Scientist: An aspartate stands out on a helix of our target, a bacterial acetyltransferase annotated as a ribosomal protein N-acetylase.

The target sequence is MNLYGDKLFTRRLSLAKIQEENLPIVVEWSLSATACGPYLTPEKFNLEWMQAQIQSGVLWSDREKMFFVETKETGRPIGTAHYWKPHGGGNTITMAVKVALPEERGKGYGTEIQKFLIMHIFDRMNTIKAVEMYTDINNTAQQRCLSKLGFELMESLLYDDQQEKRTGHLYRLTADKYHSHPIYQFHYE

The starting minibinder is MKRYKVHVIFPEWAEEGNLTAEEIEEDVEYSRRLARERFIIRRIEVYELDGTEPIKTYPIDPRRGRR

The two are predicted to dock like this:
């Protein structure tokens, strides 16, 4: 059973249910090539459309959740994390993460977001059998990160990123692999 | 139906939610079943929405983790 939490707290980060007050900066990031970086296509969100998505509950449902990411130390907004069930349902989740501030990249935040969001998904959503991510062919840092997180390369393909084609890879982490992989194991002290 | 602020405490992270008493009961049962297989949830703390102290704590797996 998937029981709802509005906030996740990791060692350095909070991942909170996206709220309307977050939308001005999220929309700004979605229009910025710098904030999206070379491997993500700008979403080009419209503010009023995003407000409607929040108000309707689409961005916080059994099928889709969008998180606003801040550092715990200062409350600094640094990005978003988003997951959804492709095709409206089923047992697979697609996940996407943005570290929107270039100066905050390279600090392991993307890995931290992904690791604990994966743990949240598999531990709280017992019907999910796989998490998947599409990654640009040139994003070697993300490819190494996904390997460390136990993802398997499934195929190389043209995929749609905000209705633009990219060449890249589909990576998958199965529930079985998640449950056996050492990176997700509880450690006593 | 009355809602509560709920903290689910893991060894390395925490989750905060807003749950009814029925949803809390379901989450405790799920967490205890999961703890018998994988030791991932330490406890569940329940608060009034504006509270700063738990009004109830459910031990799930009280073992201390080591790194």
């Amino acid at each position: 059973m998937n029981l709802y939490g509005d906030k996740l707290f990791t060692r350095r980060l909070s991942l909170a249910k996206i709220q309307e007050e977050n939308l001005p900066i999220v929309v700004e990031w979605s229009l910025s090539a710098t904030a999206c970086g070379p491997y993500l296509t700008p979403e080009k969100f419209n503010l009023e459309w995003m407000q409607a998505q929040i108000q309707s509950g689409v961005l916080w449902s059994d099928r889709e959740k969008m998180f606003f990411v801040e550092t715990k130390e200062t409350g600094r907004p640094i990005g978003t994390a988003h997951y959804w069930k492709p095709h409206g349902g089923g047992n697979t989740i697609t996940m996407a993460v943005k570290v929107a501030l270039p100066e905050e990249r390279g600090k392991g935040y993307g890995t931290e977001i992904q690791k604990f969001l994966i743990m949240h998904i598999f531990d709280r959503m017992n019907t999910i059998k796989a998490v998947e991510m599409y990654t640009d062919i040139n994003n070697t840092a993300q490819q190494r990160c996904l390997s460390k997180l136990g993802f398997e390369l499934m195929e190389s393909l043209l995929y749609d990123d905000q209705q633009e084609k990219r060449t890249g890879h589909l990576y998958r982490l199965t529930a079985d692999k998640y449950h056996s992989h050492p990176i997700y194991q509880f450690h006593y002290e | 139906m009355k809602r509560y602020k709920v903290h689910v405490i893991f060894p390395e992270w925490a989750e905060e939610g807003n749950l009814t008493a029925e949803e809390i009961e379901e989450d405790v049962e799920y967490s205890r079943r999961l703890a018998r297989e994988r030791f991932i949830i330490r406890r569940i703390e329940v608060y009034e929405l504006d509270g700063t102290e738990p009004i109830k704590t459910y031990p799930i797996d009280p073992r201390r983790g080591r790194r």

How do they meet?

Colleague: That aspartate, target D123, faces the binder's helix, while the binder's second strand pairs with target D6 through F9. Every structure and outcome here is a computer prediction, with nothing measured in a lab.

Scientist: What happens with D to L at position 27 and Y to H at position 30, both in the binder's helix?

Colleague: The modelled interface deteriorates sharply. D27 forms a salt bridge with target R124, and Y30 lies against target D123, hydrogen-bonding to its backbone. Leucine has no charge and histidine has less reach, which may explain why this mutant has no reliable pose.

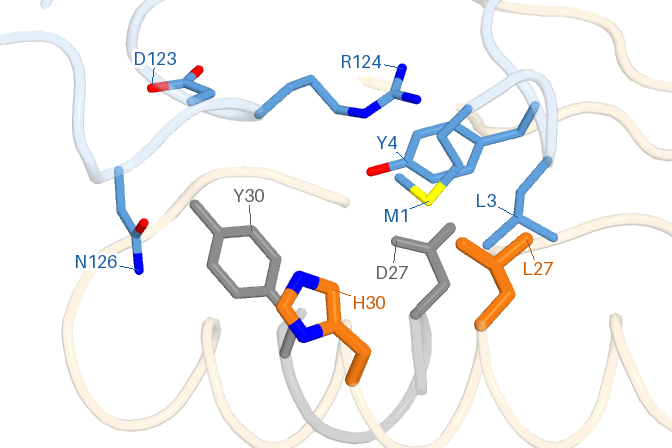
Binder substitutions D to L at position 27 and Y to H at position 30, old side chains gray and new ones orange, with target residues including D123 and R124 in blue. Dashes in these pictures mark polar contacts in a single prediction; the description keeps to bonds found in a majority of the models.

Scientist: And E to K at position 16, with L to F at position 34?

Colleague: Predicted affinity is far lower. E16, on the second strand, pairs its backbone with target D6 and K7, touches target F9 and forms a salt bridge with that K7. Lysine could repel it, but the mutant's placement is uncertain, and helix residue L34, which grazes target D123, also changes.

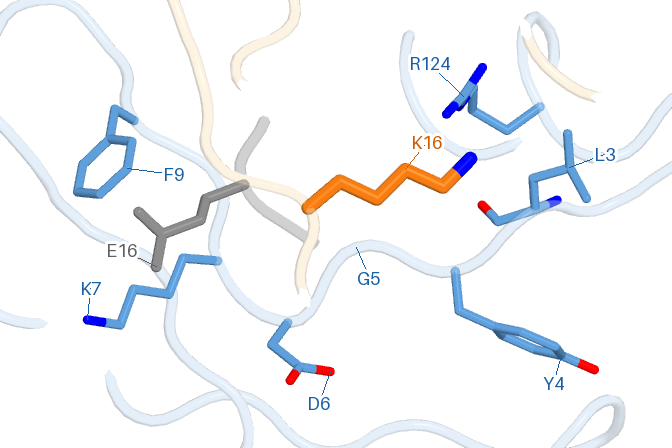
E to K at position 16, overlaid on the parent's pose near target D6, K7 and F9.

Scientist: What about E to N at position 16 and G to K at position 65?

Colleague: By the model, this mutant is much less likely to bind. Asparagine lacks the charge that attracts target K7, and lysine adds bulk to a tail that skims target H187 through E189. No dependable pose shows which matters.

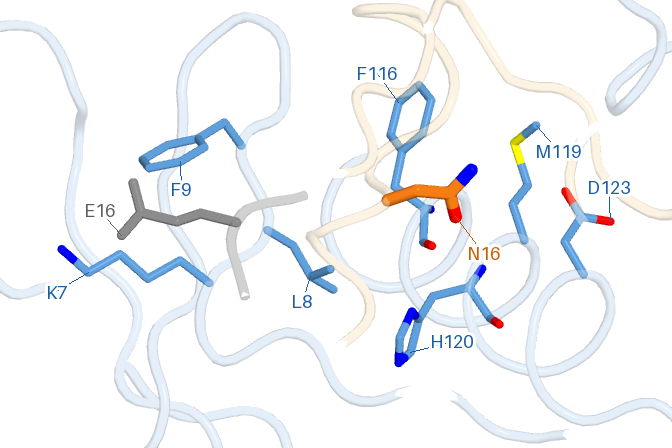
E to N at position 16, overlaid on the parent's pose near target K7, L8 and F9.

Scientist: How about E to F at position 16 with E to R at position 26?

Colleague: Predicted affinity falls steeply. The acid facing target K7 is gone, and the helix residue touching target M1 reverses its charge. The new contacts cannot be trusted.

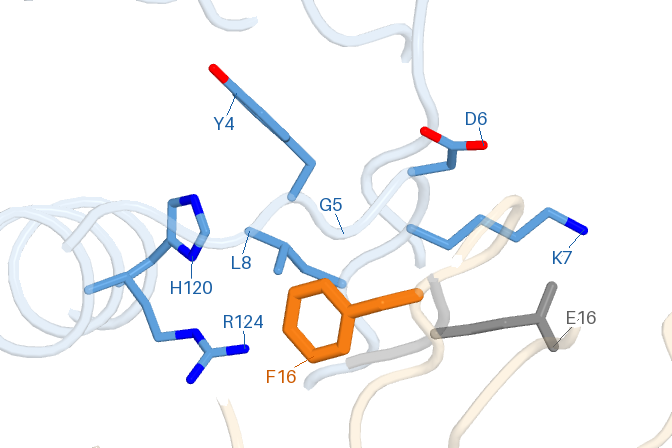
E to F at position 16, overlaid on the parent's pose near target D6 and K7.

Scientist: And E to S at position 16 with Y to E at position 30?

Colleague: The modelled interface deteriorates, and the pose is uncertain. Serine cannot form the bridge to target K7, while an acid replaces the ring beside target D123. These mutants suggest E16 matters, though none changes it alone.

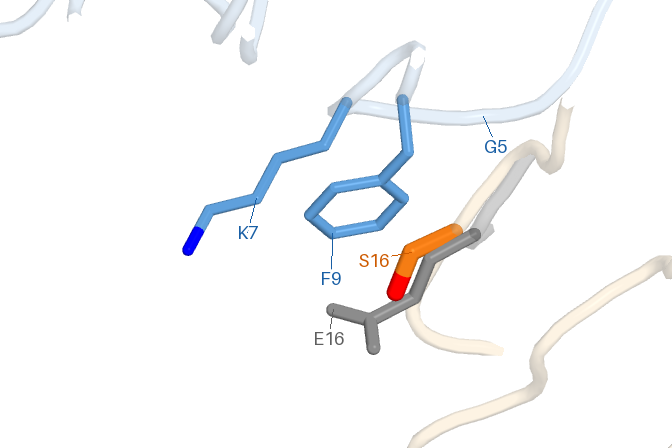
E to S at position 16, with target G5, K7 and F9.

Scientist: What do W to R at position 13 and G to L at position 17 do?

Colleague: The modelled interface improves, so both second-strand substitutions enter the parent sequence. W13 rests on target F116, M119 and H120; arginine keeps F116 and M119 and adds a salt bridge to target D123. Where glycine hardly made contact, L17 covers target L3, Y4 and G5. Either the charge pair or the extra packing could be responsible.

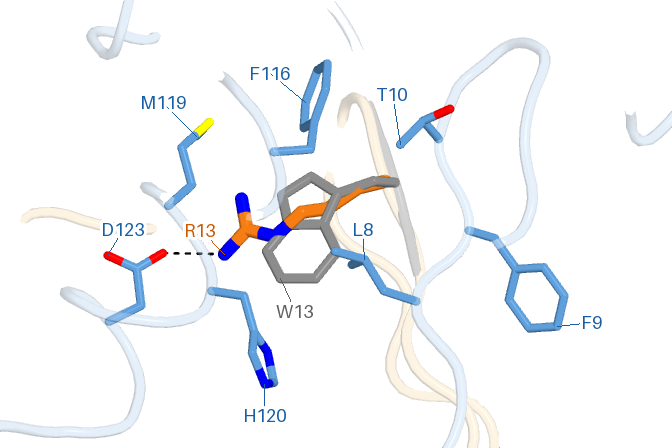
W to R at position 13, with target F116, M119 and D123.

Scientist: On that parent, what about L to R at position 34 and F to G at position 39?

Colleague: Predicted affinity is lower. L34 has no stable contact here, and arginine only brushes target F122 and D123. Loop residue F39 loses its packing against that aspartate, and binder I40 moves there from target Y188. Glycine may leave the loop too loose.

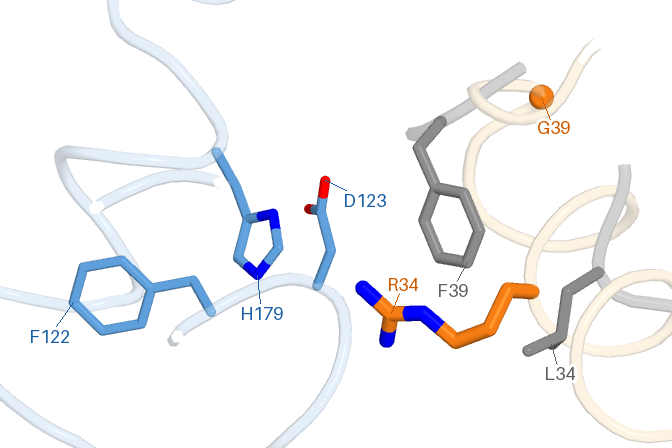
L to R at position 34 and F to G at position 39, with target F122, D123 and H179.

Scientist: And R to W at position 13 with R to L at position 38?

Colleague: The model finds binding far less likely, and offers no firm pose. The mutant gives up R13's bridge to target D123 and the helix arginine lying against target H179. Perhaps too little positive charge remains near the aspartate.

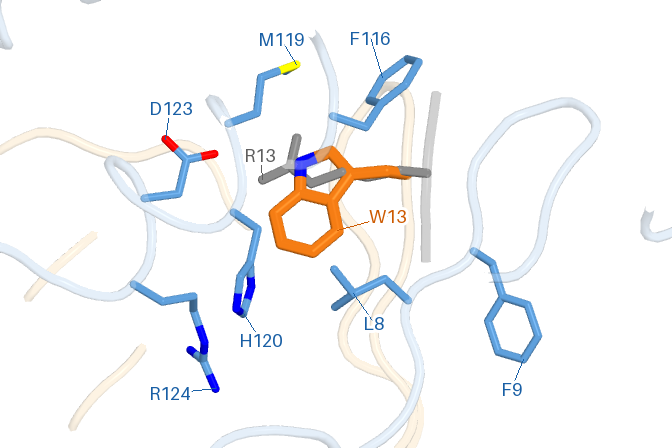
R to W at position 13, with target F116, M119 and D123.

Scientist: What of E to V at position 12 and R to W at position 66?

Colleague: The modelled interface deteriorates badly, leaving the placement unresolved. Loop residue E12 touches target F116 and forms a salt bridge with target K115, which valine cannot do. R66 holds target H187 through its backbone, so contacts say little about that substitution.

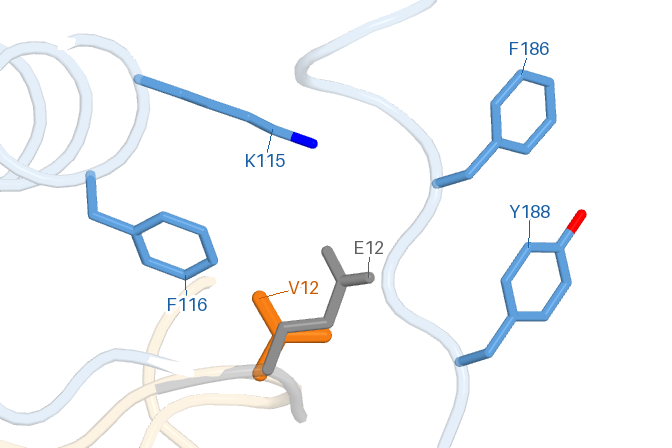
E to V at position 12, with target K115 and F116.

Scientist: How does R to L at position 38 fare with F to G at position 39?

Colleague: It is less likely to bind, by the model. L38 scarcely reaches target H179, and G39 leaves target D123. The binder shifts and its I40 loses target Y188, plausibly because the smaller side chains give less support.

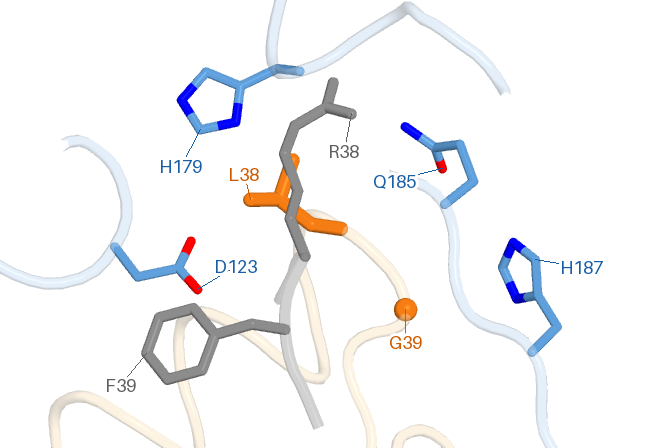
R to L at position 38 and F to G at position 39, with target D123 and H179.

Scientist: And R to I at position 13 with G to L at position 65?

Colleague: Predicted affinity is much lower, with no credible pose. Isoleucine cannot replace the bridge to target D123, and leucine may crowd the tail near target Y188.

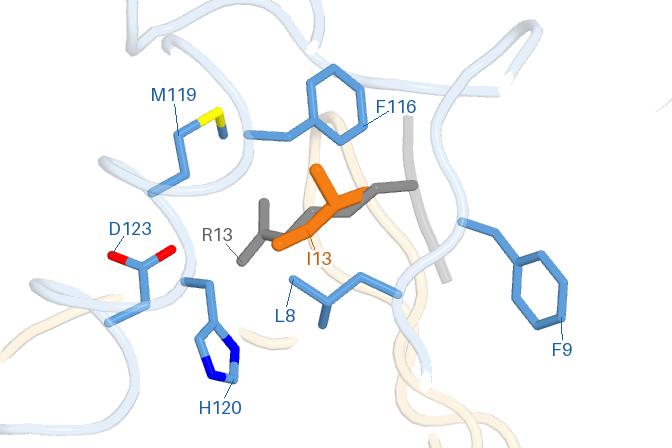
R to I at position 13, with target F116, M119 and D123.

Scientist: What about L to R at position 34 with I to R at position 41?

Colleague: The modelled interface improves greatly, and both join the parent sequence. Neither old residue has a lasting contact. Now R34 hydrogen-bonds to the backbone of target F122 and D123, and loop residue R41 lies against target Y188. Arginine suits the exposed carbonyls near a helix end, but R34 also appeared in a losing mutant, so context seems to matter. Other contacts rearrange too, with binder F10 replacing F39 against target D123.

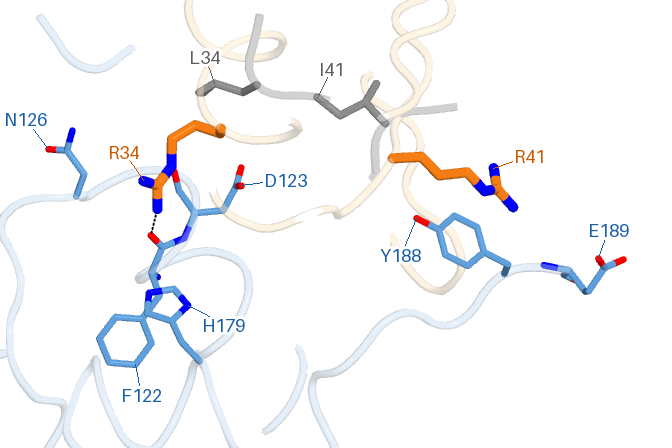
L to R at position 34 and I to R at position 41, with target F122, D123 and Y188.

Scientist: From there, R to W at position 13 and R to T at position 42?

Colleague: Predicted affinity drops. R13 and R42, on the third strand, both lose salt bridges to target D123. Tryptophan settles against target F116, M119 and F186, while threonine makes no steady contact. Binder R34 and R38 take over the aspartate, apparently an imperfect exchange, since R34 comes close to the positive target R124.

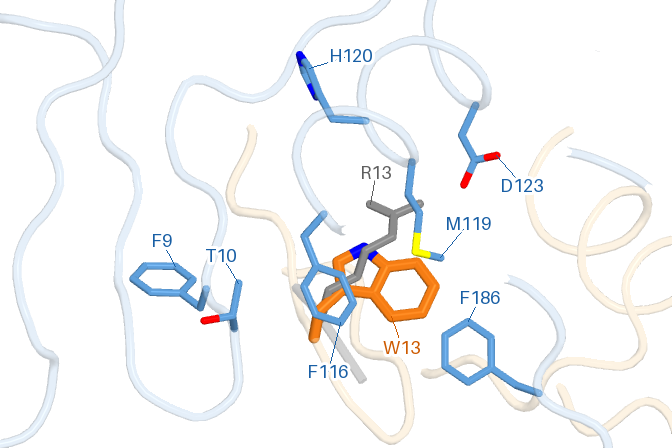
R to W at position 13, with target F116, M119 and F186.

Scientist: And R to G at position 34 with F to I at position 39?

Colleague: This mutant is far less likely to bind, by the model. Glycine loses the hydrogen bonds to target F122 and D123 and may weaken the binder's helix. Position 39 trades a backbone hydrogen bond to target Y188 for packing against D123. Binder R41 replaces R42 at that aspartate, approaching the like charge of target R124.

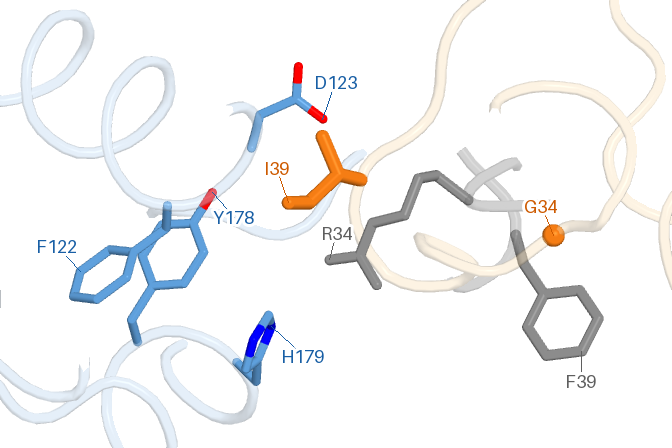
R to G at position 34 and F to I at position 39, with the old binder overlaid on the new pose near target F122 and D123.

Scientist: What follows from A to E at position 14 and E to I at position 15?

Colleague: The modelled interface deteriorates severely, and no pose is convincing. In the parent's second strand, A14 pairs with and rests against target F9, while E15 touches target L8, hydrogen-bonds to H120 and bridges to R124. Isoleucine cannot make those polar contacts, and glutamate may fit poorly against the F9 ring.

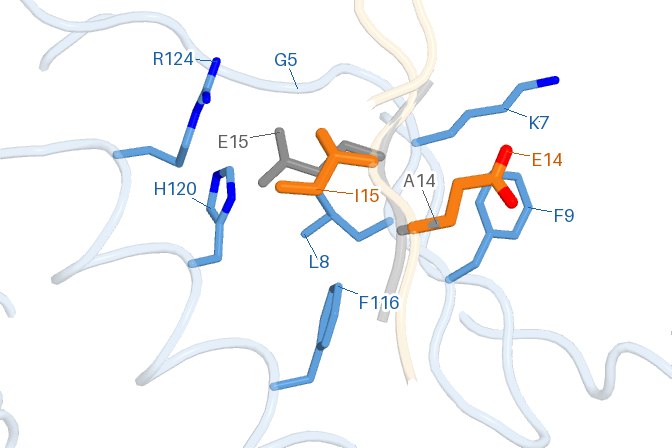
A to E at position 14 and E to I at position 15, with target F9, H120 and R124.

Scientist: How about R to N at position 38 and R to N at position 42?

Colleague: Predicted affinity is far lower. R38 packs against and hydrogen-bonds to target H179, whereas asparagine bonds only to its backbone. N42 loses the bridge to target D123, and binder R34 picks it up while releasing target F122. The short, neutral side chains probably cannot sustain this network.

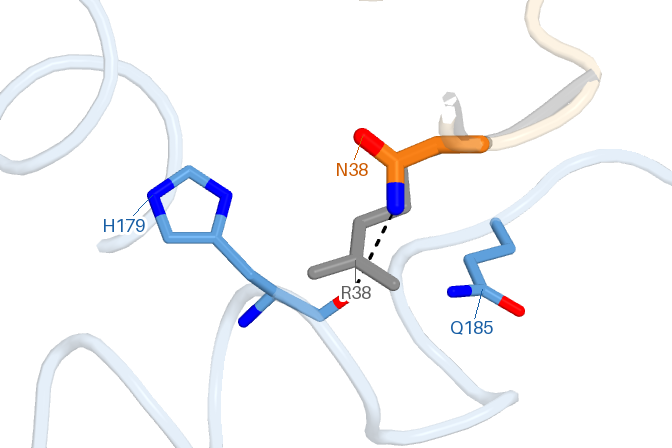
R to N at position 38, with the old binder overlaid on the new pose near target H179 and Q185.

Scientist: And R to W at position 13 with R to L at position 38, on this parent?

Colleague: Predicted affinity is higher, and both are kept. W13 gives up the bridge to target D123 but covers target F116, M119 and H120. L38 loses the hydrogen bond to target H179, yet packs against it and D123, and its backbone bonds to target Q185. This same pair fared very poorly before R34 and R41 arrived. With binder R34 and R42 now engaging the aspartate, positions 13 and 38 may be free to pack instead.

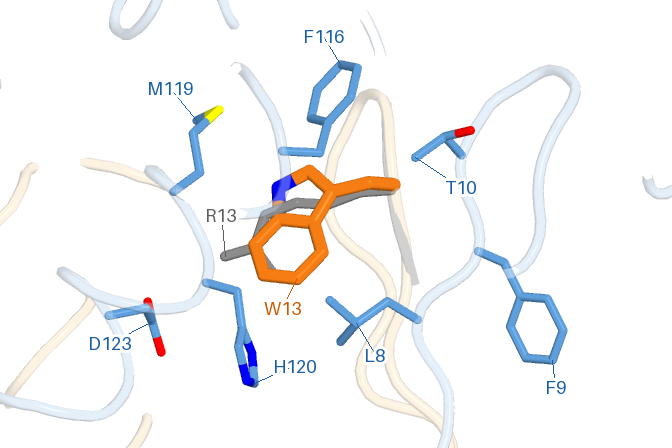
R to W at position 13, with target F116, M119 and H120.

Scientist: Which design ranks best overall?

Colleague: That mutant, whose sequence is MKRYKVHVIFPEWAEELNLTAEEIEEDVEYSRRRARELFIRRRIEVYELDGTEPIKTYPIDPRRGRR

It differs from the start by L17, R34, L38 and R41, and its modelled interface is confident and far better.

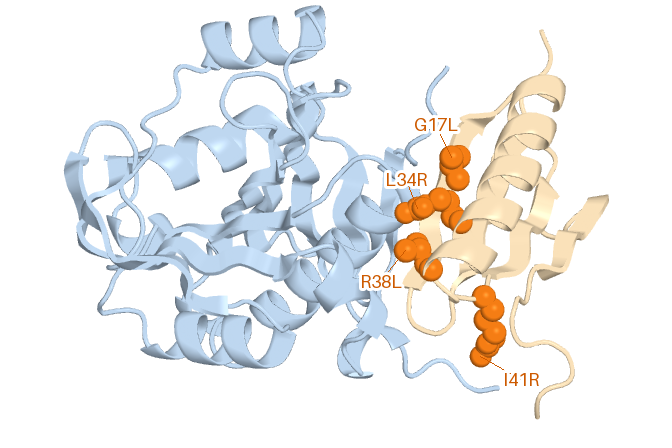
The final complex, target pale blue and binder pale orange, with side chains that differ from the start as orange spheres.

Scientist: So what does this target want from a binder?

Colleague: The predictions favor a strand whose positions 14 and 16 pair with the target's backbone, with glutamate retained at 16. They favor acids at 12, facing target K115, and at 15 and 27, facing target R124. Packing comes from W13 on target F116, M119 and H120, L17 on target Y4 and G5, and L38 on target H179. Around target D123, they favor R42 for its charge and Y30 and R34 for its backbone, with R41 retained although it has no steady final contact.

The predictions argue against removing those acids, putting glycine at 34 or 39, or leaving target D123 without a well-placed positive partner. Because the substitutions come in pairs, each single-position preference remains an inference.